Biochemist: The target is NrdH-redoxin, possibly just one domain of it, and the binder is an antibody Fv. Residues are numbered sequentially along each chain.
Target sequence: MSGESGTLVVYTTTHCSDCRLAKAVLAETGTPYRHVNLDESPEAAATVMALNGGYRSVPTLVFPDGRVLVEPSRRELLEALKTMQRGA
Starting heavy-chain and light-chain sequences: VH: EVQLVESGGGLVQPGGSLRLSCAASGFTISNSMMHWVRQAPGKGLEWVASIVVSGGMTSYADSVKGRFTISADTSKNTAYLQMNSLRAEDTAVYYCARMGIDTEDESLRRELGKMYWGQGTLVTVSS VL: DIQMTQSPSSLSASVGDRVTITCRASQSVKDRLAWYQQKPGKAPKLLIYSASSLESGVPSRFSGSRSGTDFTLTISSLQPEDFATYYCQQRLIVPWTFGQGTKVEIK

A model of the two together, with the target as the first chain:
Amino acid sequence: MSGESGTLVVYTTTHCSDCRLAKAVLAETGTPYRHVNLDESPEAAATVMALNGGYRSVPTLVFPDGRVLVEPSRRELLEALKTMQRGA
Amino acid sequence: EVQLVESGGGLVQPGGSLRLSCAASGFTISNSMMHWVRQAPGKGLEWVASIVVSGGMTSYADSVKGRFTISADTSKNTAYLQMNSLRAEDTAVYYCARMGIDTEDESLRRELGKMYWGQGTLVTVSS
Amino acid sequence: DIQMTQSPSSLSASVGDRVTITCRASQSVKDRLAWYQQKPGKAPKLLIYSASSLESGVPSRFSGSRSGTDFTLTISSLQPEDFATYYCQQRLIVPWTFGQGTKVEIK
Repeated sequence: MSGESGTLVVYTTTHCSDCRLAKAVLAETGTPYRHVNLDESPEAAATVMALNGGYRSVPTLVFPDGRVLVEPSRRELLEALKTMQRGA
Repeated sequence: EVQLVESGGGLVQPGGSLRLSCAASGFTISNSMMHWVRQAPGKGLEWVASIVVSGGMTSYADSVKGRFTISADTSKNTAYLQMNSLRAEDTAVYYCARMGIDTEDESLRRELGKMYWGQGTLVTVSS
Repeated sequence: DIQMTQSPSSLSASVGDRVTITCRASQSVKDRLAWYQQKPGKAPKLLIYSASSLESGVPSRFSGSRSGTDFTLTISSLQPEDFATYYCQQRLIVPWTFGQGTKVEIK
């Protein structure tokens, strides 16, 4: 699948310190992403619950290759970004 | 009391189709995540599909993507599994299950993490 | 996908014994781990959710614990009705993978 599915999506809530950490790592590494706030989108909340078993856990990151990280540490996120594959 | 009753199982030929139903009572499925889990004879449990009913968001195991469709009808308090292009390896007891979701309603949040199962319905795919 | 490896695949024990079953996740699943009991011809029954929370109506002889990616179900004093197959399931990330099961037989 082409271009539209090639974007990292980051699900957050308004008052979320772990989300700020994840955004900081993405900014530090120059990683583009689409930000979605669950407090502003019931549809997005349903998406997150479908991905992680009924929980609205944030941050939840969906990589272009389909990998999902839930509440990752800085180290876990940096490792996932290193392995993010271009074009596939 | 919470009950889930599966129906629609039976014998079907490879390539055929079958629709399973899961009638729920004792709770409203609109506030739930509904699942189908199967178990082949003598084998372990395999998750098949899920739906967050309120948002209509679905997920599928790779083994059934493109062939199976989970859906829900809140007016009938029933979840469904439409199974197309059936194969011998789809032979299993199919269980319906209900799981709570993260919500602001305190009584519904107490169900988060919990899972209730139906009794199962047997699907046999054989020539 | 996250693989869940249970051990042992089967065991035999006497009434009154302490029984432990382990489940190892191939990567972190946080505390999103459930344990189920299944008796022949019956649907699975939830015992433990969130790694260590006991489901309502489940006897207190059942307990669950976590150490990193290793999860343990313990039956402190095995009873005749505990003869069953036990499964773990991770519920952090789709697909919701199960362990292969552990059959507990009474000697």
Structures and outcomes alike are computed, not measured: they are predictions of binding that rest on a model's interface score.

Biochemist: The starting design is our first template. In CDR-H3, heavy-chain Met99 packs against the target's Gly53, while Asp102 hydrogen-bonds with Gly54 and Arg56 and packs on Tyr55 and Arg56. Light-chain Arg32 (CDR-L1) touches Tyr55 and hydrogen-bonds to Ser57, and Trp96 (CDR-L3) covers Ala50 to Gly53. How would heavy-chain Met99 to Tyr and Asp102 to Val, with light-chain Arg32 to Leu and Trp96 to Asn, change engagement with the target?

Structural biologist: They weaken it greatly, by prediction, so the template stands. The model finds no bound arrangement it trusts, so no new contacts can be read. Probably the loss of polar groups at 32 and 102 and of aromatic bulk at 96 hurts, but the four changes can't be separated.

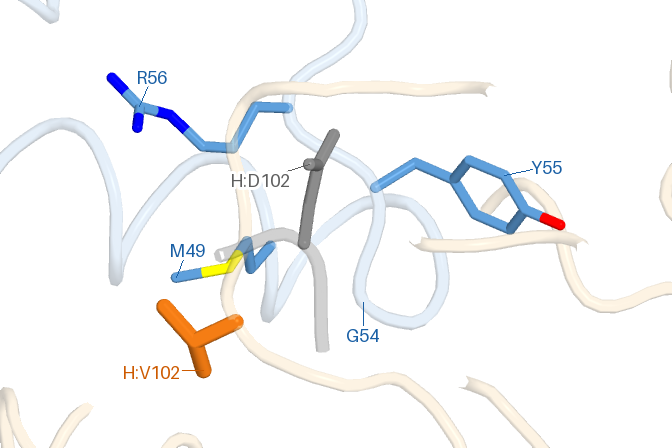
Heavy-chain Asp102 to Val laid onto the earlier design's pose, with the old side chain gray, the new one orange, and the target's Met49, Gly54, Tyr55 and Arg56 blue. Each close-up shows one of several predicted models, with close polar atoms joined by dashes; some don't hold up in repeat predictions, and the text doesn't count them.

Biochemist: Next step. Heavy-chain Val52 in CDR-H2 packs on the target's Met49 and Ala50. Light-chain Arg32 is as before, Arg91 grazes Asn52 and Gly53, and Leu92 packs on Val70. Give me a call on heavy-chain Val52 to Asp with light-chain Arg32 to Trp, Arg91 to Thr and Leu92 to Arg: keep, cut, or indifferent?

Structural biologist: Cut; predicted binding worsens, and the template stays. The binder shifts to a different patch. Heavy-chain Asp52 now pairs with the target's Arg20, and light-chain Arg92 with Asp18 and Glu71, while Trp32 and Thr91 meet the target around Ser17. The new charges probably favor charged partners over the original greasy surface.

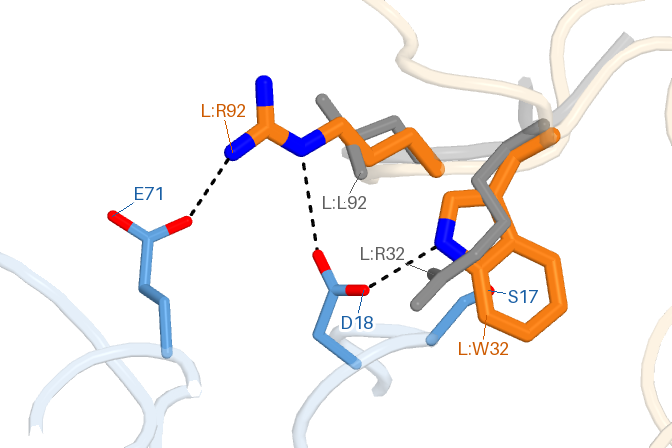
Light-chain Leu92 to Arg and Arg32 to Trp, with the old binder laid onto the new pose, near the target's Ser17, Asp18 and Glu71.

Biochemist: Heavy-chain Ser59, also in CDR-H2, hydrogen-bonds through its side chain to the backbone of the target's Ala50. We are deciding which designs to keep, so should the Ser59 to Gly variant bind worse than the template?

Structural biologist: No, about the same, as far as the model can tell. The template is kept. Glycine has no side chain to make that bond and holds no steady contact, so the bond seems to contribute little.

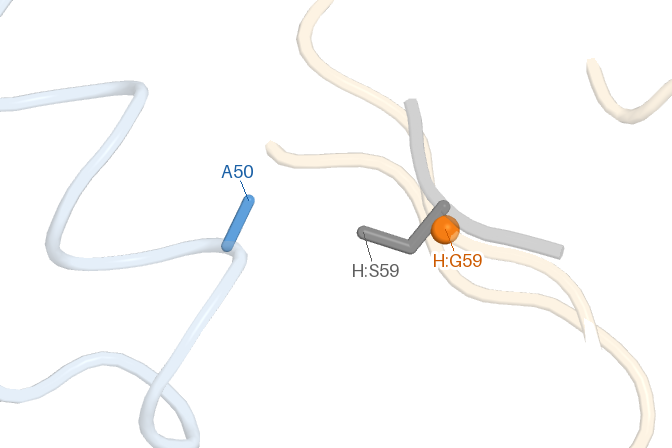
Heavy-chain Ser59 to Gly beside the target's Ala50.

Biochemist: Identify the impact on binding strength of heavy-chain Leu112 to Phe together with light-chain Arg32 to Asn. Leu112, late in CDR-H3, packs on the target's Tyr55, which Arg32 also touches while bonding to Ser57.

Structural biologist: Predicted binding strength drops sharply, and the template doesn't change. Again there is no trustworthy pose to read. Asparagine is shorter than arginine and uncharged, which may cost the reach to Ser57, though the phenylalanine could share the blame.

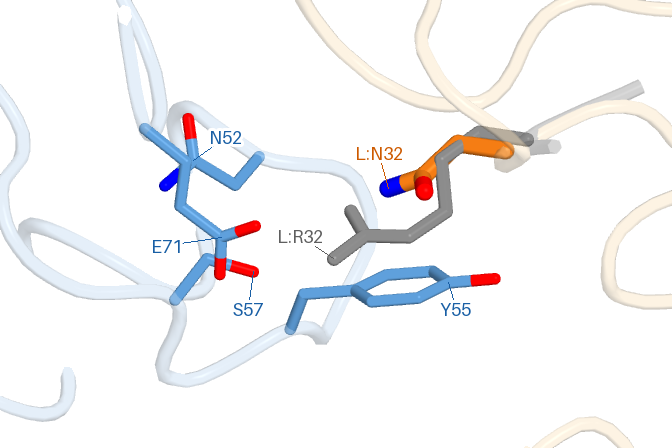
Light-chain Arg32 to Asn near the target's Asn52, Tyr55, Ser57 and Glu71.

Biochemist: What verdict would you give light-chain Leu92 to Met, on its own? The leucine packs on the target's Val70.

Structural biologist: Unfavourable; predicted binding goes down, and leucine stays in the template. Methionine still packs on Val70. Nearby, light-chain Lys30 loses its bonds to Glu71 and Glu76, while Arg32 gains a salt bridge with Glu71. That reshuffling doesn't clearly explain the drop.

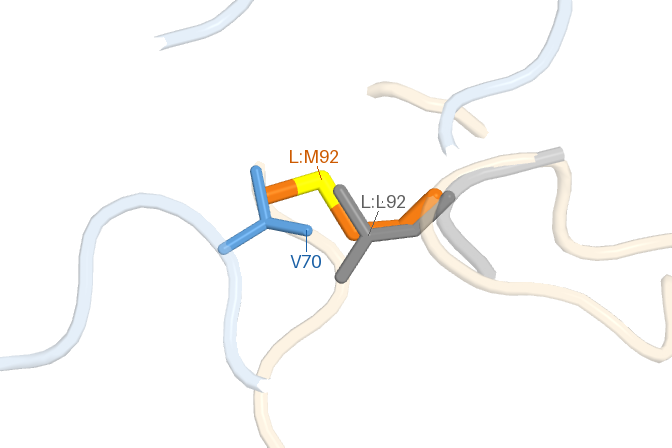
Light-chain Leu92 to Met beside the target's Val70.

Biochemist: Describe the change in predicted affinity from heavy-chain Ile101 to Val and Asp102 to Ser, with light-chain Leu92 to Phe and Trp96 to Ser. Ile101 packs on the target's Met49; the other three have the contacts already described.

Structural biologist: Predicted affinity falls, so none of the four is carried forward. Phe92 keeps Val70, but heavy-chain Val101 and Ser102 only graze the loop near Gly54, and light-chain Ser96 holds nothing steadily. Trading large side chains for small ones probably gives up packing, though the group can't be untangled.

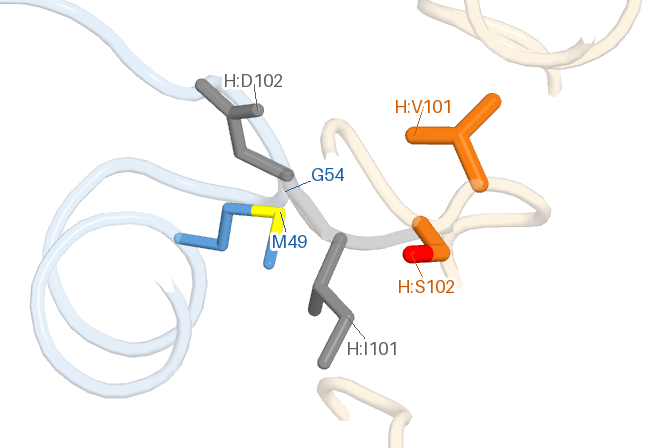
Heavy-chain Asp102 to Ser and Ile101 to Val, with the old binder laid onto the new pose, near the target's Met49 and Gly54.

Biochemist: Light-chain Lys30 in CDR-L1 hydrogen-bonds to the backbone of the target's Glu71 and forms a salt bridge with Glu76. Heavy-chain Gly100 in CDR-H3 grazes Gly54. How would Lys30 to Met plus Gly100 to Ile change engagement?

Structural biologist: The pair is predicted to weaken it, and the template stays put. Met30 still packs on Glu71 but makes no polar bond, and heavy-chain Ile100 has no lasting contact. Losing a positive charge beside two acids is a likely cause, with Ile100 a possible contributor.

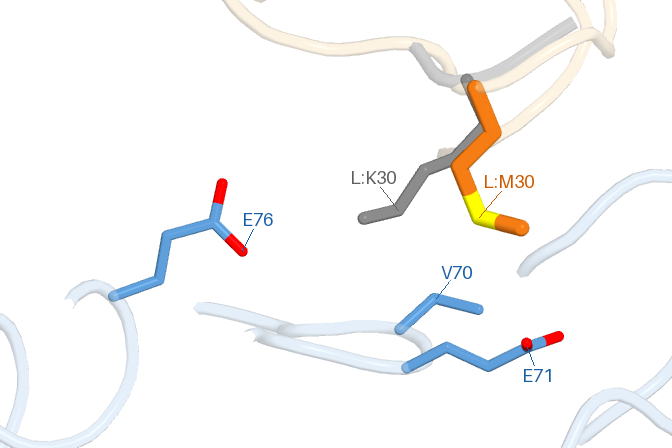
Light-chain Lys30 to Met near the target's Val70, Glu71 and Glu76.

Biochemist: Give me a call on heavy-chain Glu111 to Lys: keep, cut, or indifferent? Glu111 lies in CDR-H3 but has no steady contact with the target.

Structural biologist: Cut; predicted binding worsens, and the template keeps its glutamate. Lys111 doesn't settle against the target either, so the contacts leave this result unexplained.

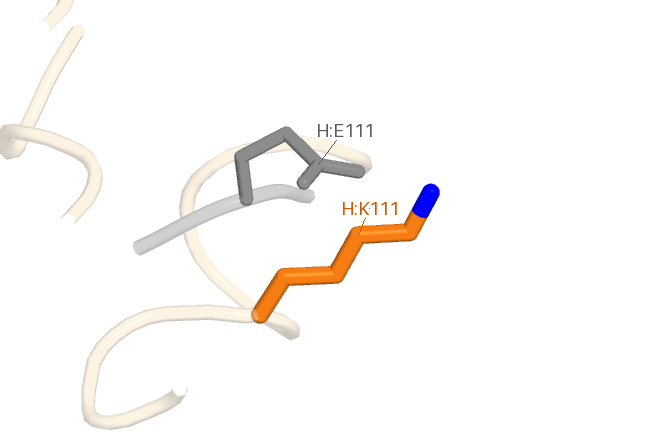
Heavy-chain Glu111 to Lys, with no target residue close enough to be drawn.

Biochemist: Light-chain Ile93 in CDR-L3 packs on the target's strand residues Val68 and Val70. Should the Ile93 to Met variant bind worse than the template?

Structural biologist: Yes, worse, according to the prediction, so isoleucine remains. Met93 packs on Leu69 and Val70 but gives up Val68. Both side chains are greasy, so shape probably matters here: the branched one may suit the strand better than the flexible one.

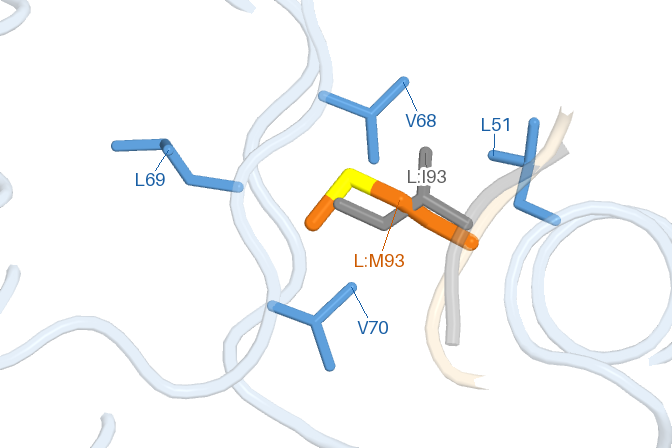
Light-chain Ile93 to Met near the target's Leu51, Val68, Leu69 and Val70.

Biochemist: Identify the impact on binding strength of four heavy-chain changes: Ser59 to Gly, Gly100 to Pro, Asp102 to Glu and Gly113 to Ala. Gly113 grazes the target's Tyr55; the other three contacts we have covered.

Structural biologist: Predicted binding strength decreases, and the template is unchanged. Glu102 keeps its hydrogen bonds to Gly54 and Arg56 but no longer packs on Tyr55. Ala113 gains a backbone hydrogen bond to Tyr55, while Gly59 and Pro100 hold nothing steady. Ser59 to Gly is neutral alone, so suspicion falls on the other three, perhaps on proline's stiffness in the loop.

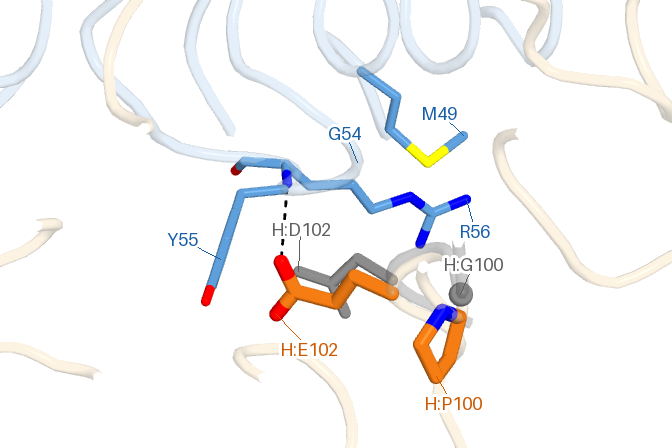
Heavy-chain Asp102 to Glu and Gly100 to Pro near the target's Met49, Gly54, Tyr55 and Arg56.

Biochemist: What verdict would you give heavy-chain Val52 to Glu, now as a single change? Valine packs on the target's Met49 and Ala50.

Structural biologist: Unfavourable; binding is predicted to go down, and valine stays. Glu52 still packs on Met49 but loses Ala50, and heavy-chain Met33 leaves Ala50 too. A negative charge probably sits poorly against this nonpolar surface.

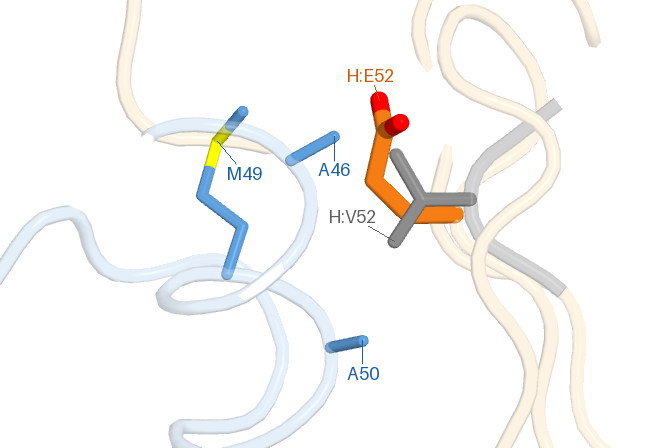
Heavy-chain Val52 to Glu near the target's Ala46, Met49 and Ala50.

Biochemist: Light-chain Val94 in CDR-L3 packs on the target's Leu51 and pairs with it backbone to backbone. Describe the change in predicted affinity when Val94 to Gly joins light-chain Arg32 to Asn and Leu92 to Lys, plus heavy-chain Val52 to Thr.

Structural biologist: Predicted affinity falls steeply, and the template holds. No dependable pose emerges. Three of the changes cut greasy surface or add polarity where the target is nonpolar, a likely problem, but no single one can be blamed.

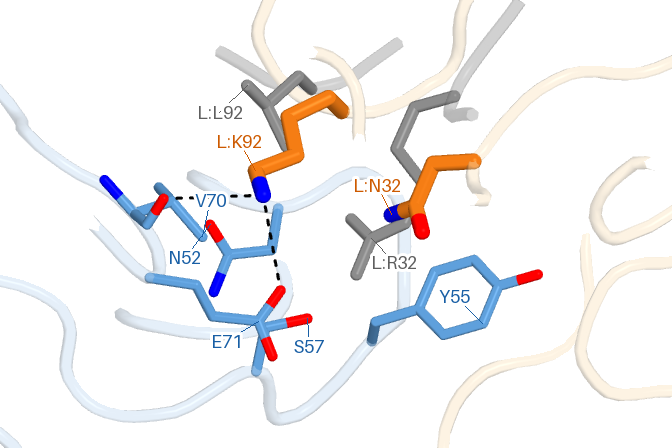
Light-chain Leu92 to Lys and Arg32 to Asn near the target's Asn52, Tyr55, Ser57, Val70 and Glu71.

Biochemist: How would light-chain Arg91 to Asn with Leu92 to Phe change engagement? Arg91 only grazes the target's Asn52 and Gly53, and Leu92 packs on Val70.

Structural biologist: It is predicted to strengthen, so both changes enter the template. Phe92 keeps Val70 and its backbone hydrogen-bonds to Asn52, which light-chain Arg32 now also reaches. Asn91 still only grazes. Two older bonds go, heavy-chain Asp102 to Arg56 and light-chain Lys30 to Glu76. The broader aromatic ring may help, but Phe92 also appeared in a weaker group, so its company matters.

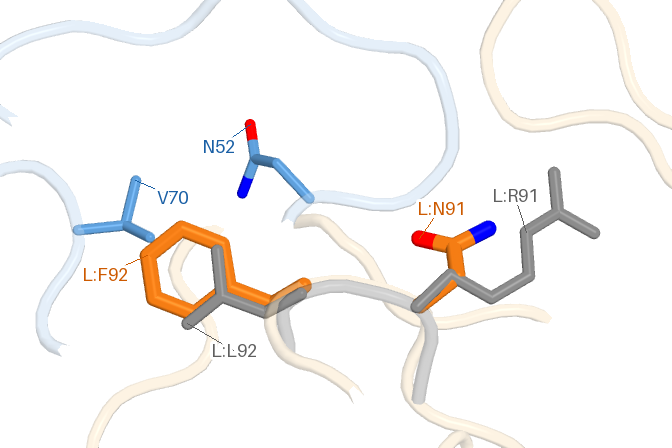
Light-chain Leu92 to Phe and Arg91 to Asn near the target's Asn52 and Val70.

Biochemist: In this new template, heavy-chain Leu112 packs on the target's Gly54 and Tyr55. Give me a call on Leu112 to Asp alone: keep, cut, or indifferent?

Structural biologist: Cut; predicted binding worsens by a wide margin, and leucine stays. Asp112 merely grazes Tyr55, and the new light-chain bonds to Asn52 disappear. Aspartate is probably too short and too polar to replace leucine's packing.

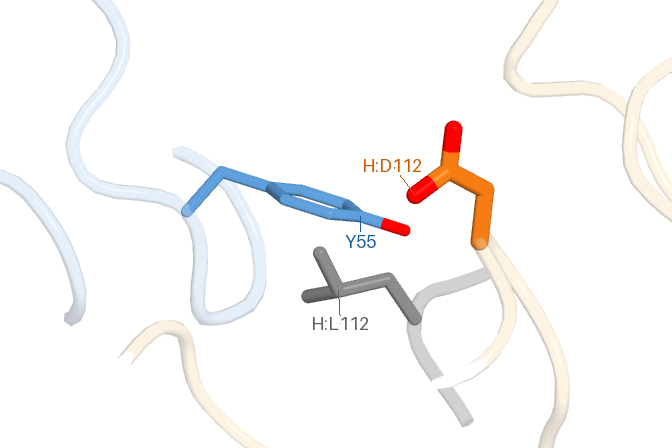
Heavy-chain Leu112 to Asp, with the old binder laid onto the new pose, near the target's Tyr55.

Biochemist: Light-chain Arg32 now hydrogen-bonds to the target's Asn52 and Ser57 and packs on Tyr55, while Ile93 still covers Val68 and Val70. Should the variant with Arg32 to Leu and Ile93 to Pro bind worse than the template?

Structural biologist: Yes, far worse by prediction, so neither is adopted. The model offers no pose to rely on. Leucine can't make arginine's hydrogen bonds, which is a plausible cause, but proline may be harmful too.

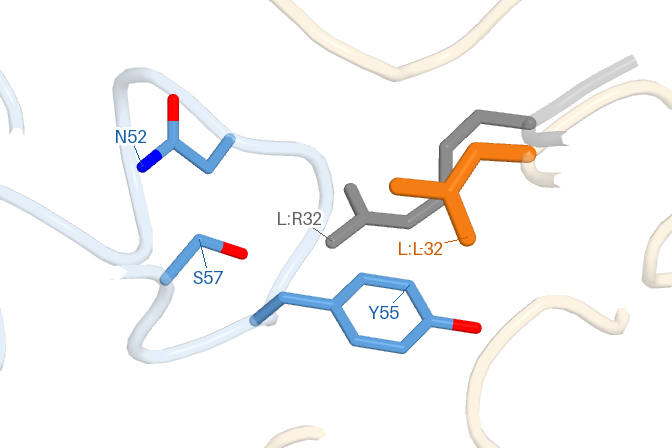
Light-chain Arg32 to Leu near the target's Asn52, Tyr55 and Ser57.

Biochemist: Identify the impact on binding strength of the same Arg32 to Leu, this time with heavy-chain Gly113 to Ile. Gly113 grazes the target's Tyr55.

Structural biologist: Predicted binding strength decreases greatly, and the template is retained. Once more, no pose can be trusted. The lost hydrogen bonds are again a likely factor, alongside the bulk that isoleucine adds in place of glycine.

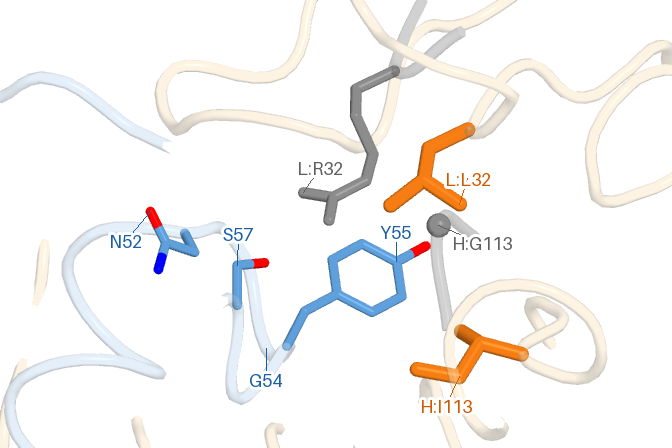
Light-chain Arg32 to Leu and heavy-chain Gly113 to Ile near the target's Asn52, Gly54, Tyr55 and Ser57.

Biochemist: What verdict would you give heavy-chain Met57 to Pro? This CDR-H2 methionine packs on the target's helix at Ala46 and Thr47.

Structural biologist: Favourable; binding is predicted to go up, and proline joins the template. Pro57 keeps Ala46 and Thr47 and adds Ala50. A compact, rigid, nonpolar residue probably suits this small-residue surface better than a flexible methionine.

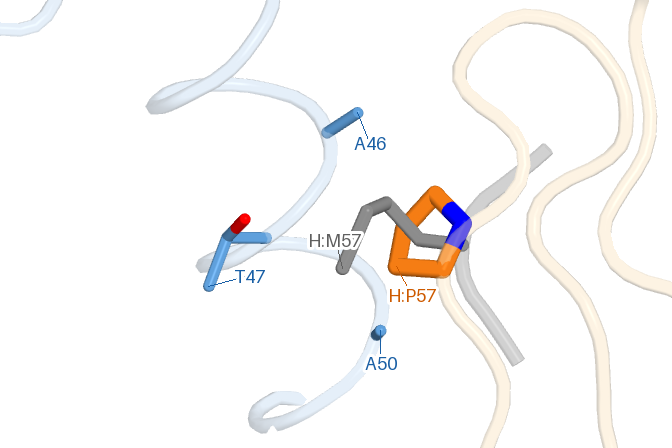
Heavy-chain Met57 to Pro near the target's Ala46, Thr47 and Ala50.

Biochemist: Describe the change in predicted affinity from heavy-chain Gly55 to Tyr, Pro57 to Ala and Leu112 to Arg, with light-chain Trp96 to Phe. Gly55 only grazes the target's Ala46, Pro57 packs on Ala46, Thr47 and Ala50, Leu112 on Gly54 and Tyr55, and Trp96 on Ala50 to Gly53.

Structural biologist: Predicted affinity rises, and all four enter the template. Heavy-chain Tyr55 packs on the target's Pro42, Glu43 and Ala46, an added aromatic contact that may outweigh what is trimmed elsewhere. Ala57 keeps only Ala46, Arg112 keeps Tyr55, and Phe96 keeps Leu51 to Gly53. Heavy-chain Asp102 also regains its bond to Arg56. The credit belongs to the group.

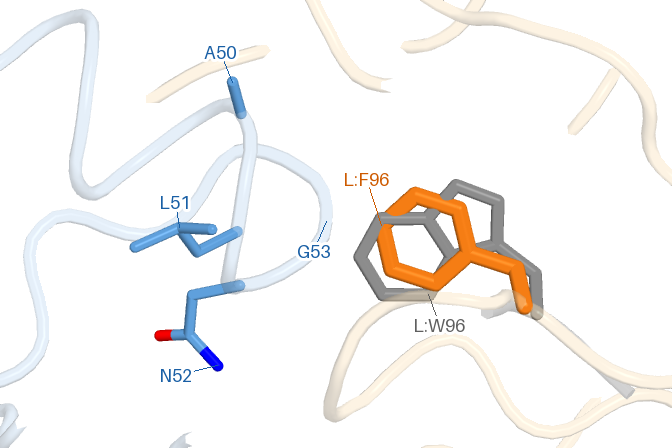
Light-chain Trp96 to Phe near the target's Ala50, Leu51, Asn52 and Gly53.

Biochemist: So which design is the overall best?

Structural biologist: This template, predicted to bind far better than the starting design. It carries heavy-chain Tyr55, Ala57 and Arg112 and light-chain Asn91, Phe92 and Phe96.
Final heavy-chain and light-chain sequences: VH: EVQLVESGGGLVQPGGSLRLSCAASGFTISNSMMHWVRQAPGKGLEWVASIVVSYGATSYADSVKGRFTISADTSKNTAYLQMNSLRAEDTAVYYCARMGIDTEDESLRRERGKMYWGQGTLVTVSS VL: DIQMTQSPSSLSASVGDRVTITCRASQSVKDRLAWYQQKPGKAPKLLIYSASSLESGVPSRFSGSRSGTDFTLTISSLQPEDFATYYCQQNFIVPFTFGQGTKVEIK

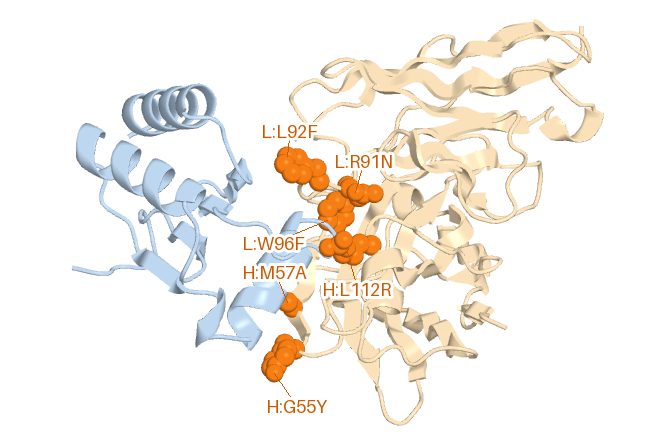
The whole final complex, with the target pale blue, the binder pale orange, and the side chains that differ from the start shown as orange spheres.

Biochemist: What, then, does this target want from a binder?

Structural biologist: The predictions favor a greasy heavy-chain surface against the target's helix: Met33 and Val52 near Ala50, Tyr55 reaching Pro42 and Glu43, and something compact and nonpolar at 57. Proline beats methionine there on its own; alanine succeeds only in a group. An acid at 52 is best avoided.

In CDR-H3, Ile101 packs on Met49, and Asp102 grips Gly54 and Arg56; every group that replaces Asp102 does worse. Position 112 needs reach across the target's Tyr55: leucine serves, arginine works in company, and aspartate alone is very damaging. Glu111 is worth keeping, for reasons the contacts don't show.

On the light chain, Arg32 looks important for Asn52 and Tyr55. Every replacement does worse, though always alongside other changes. Lys30 suits the acidic edge at Glu71, with similar doubt. The strand and the loop beside it favor nonpolar side chains: Phe92 with Asn91, Ile93 rather than methionine, Val94, and an aromatic at 96. Small or polar residues at 96 appear only in weaker groups. Heavy-chain Ser59 is the tolerant spot, where losing a hydrogen bond alone costs nothing noticeable.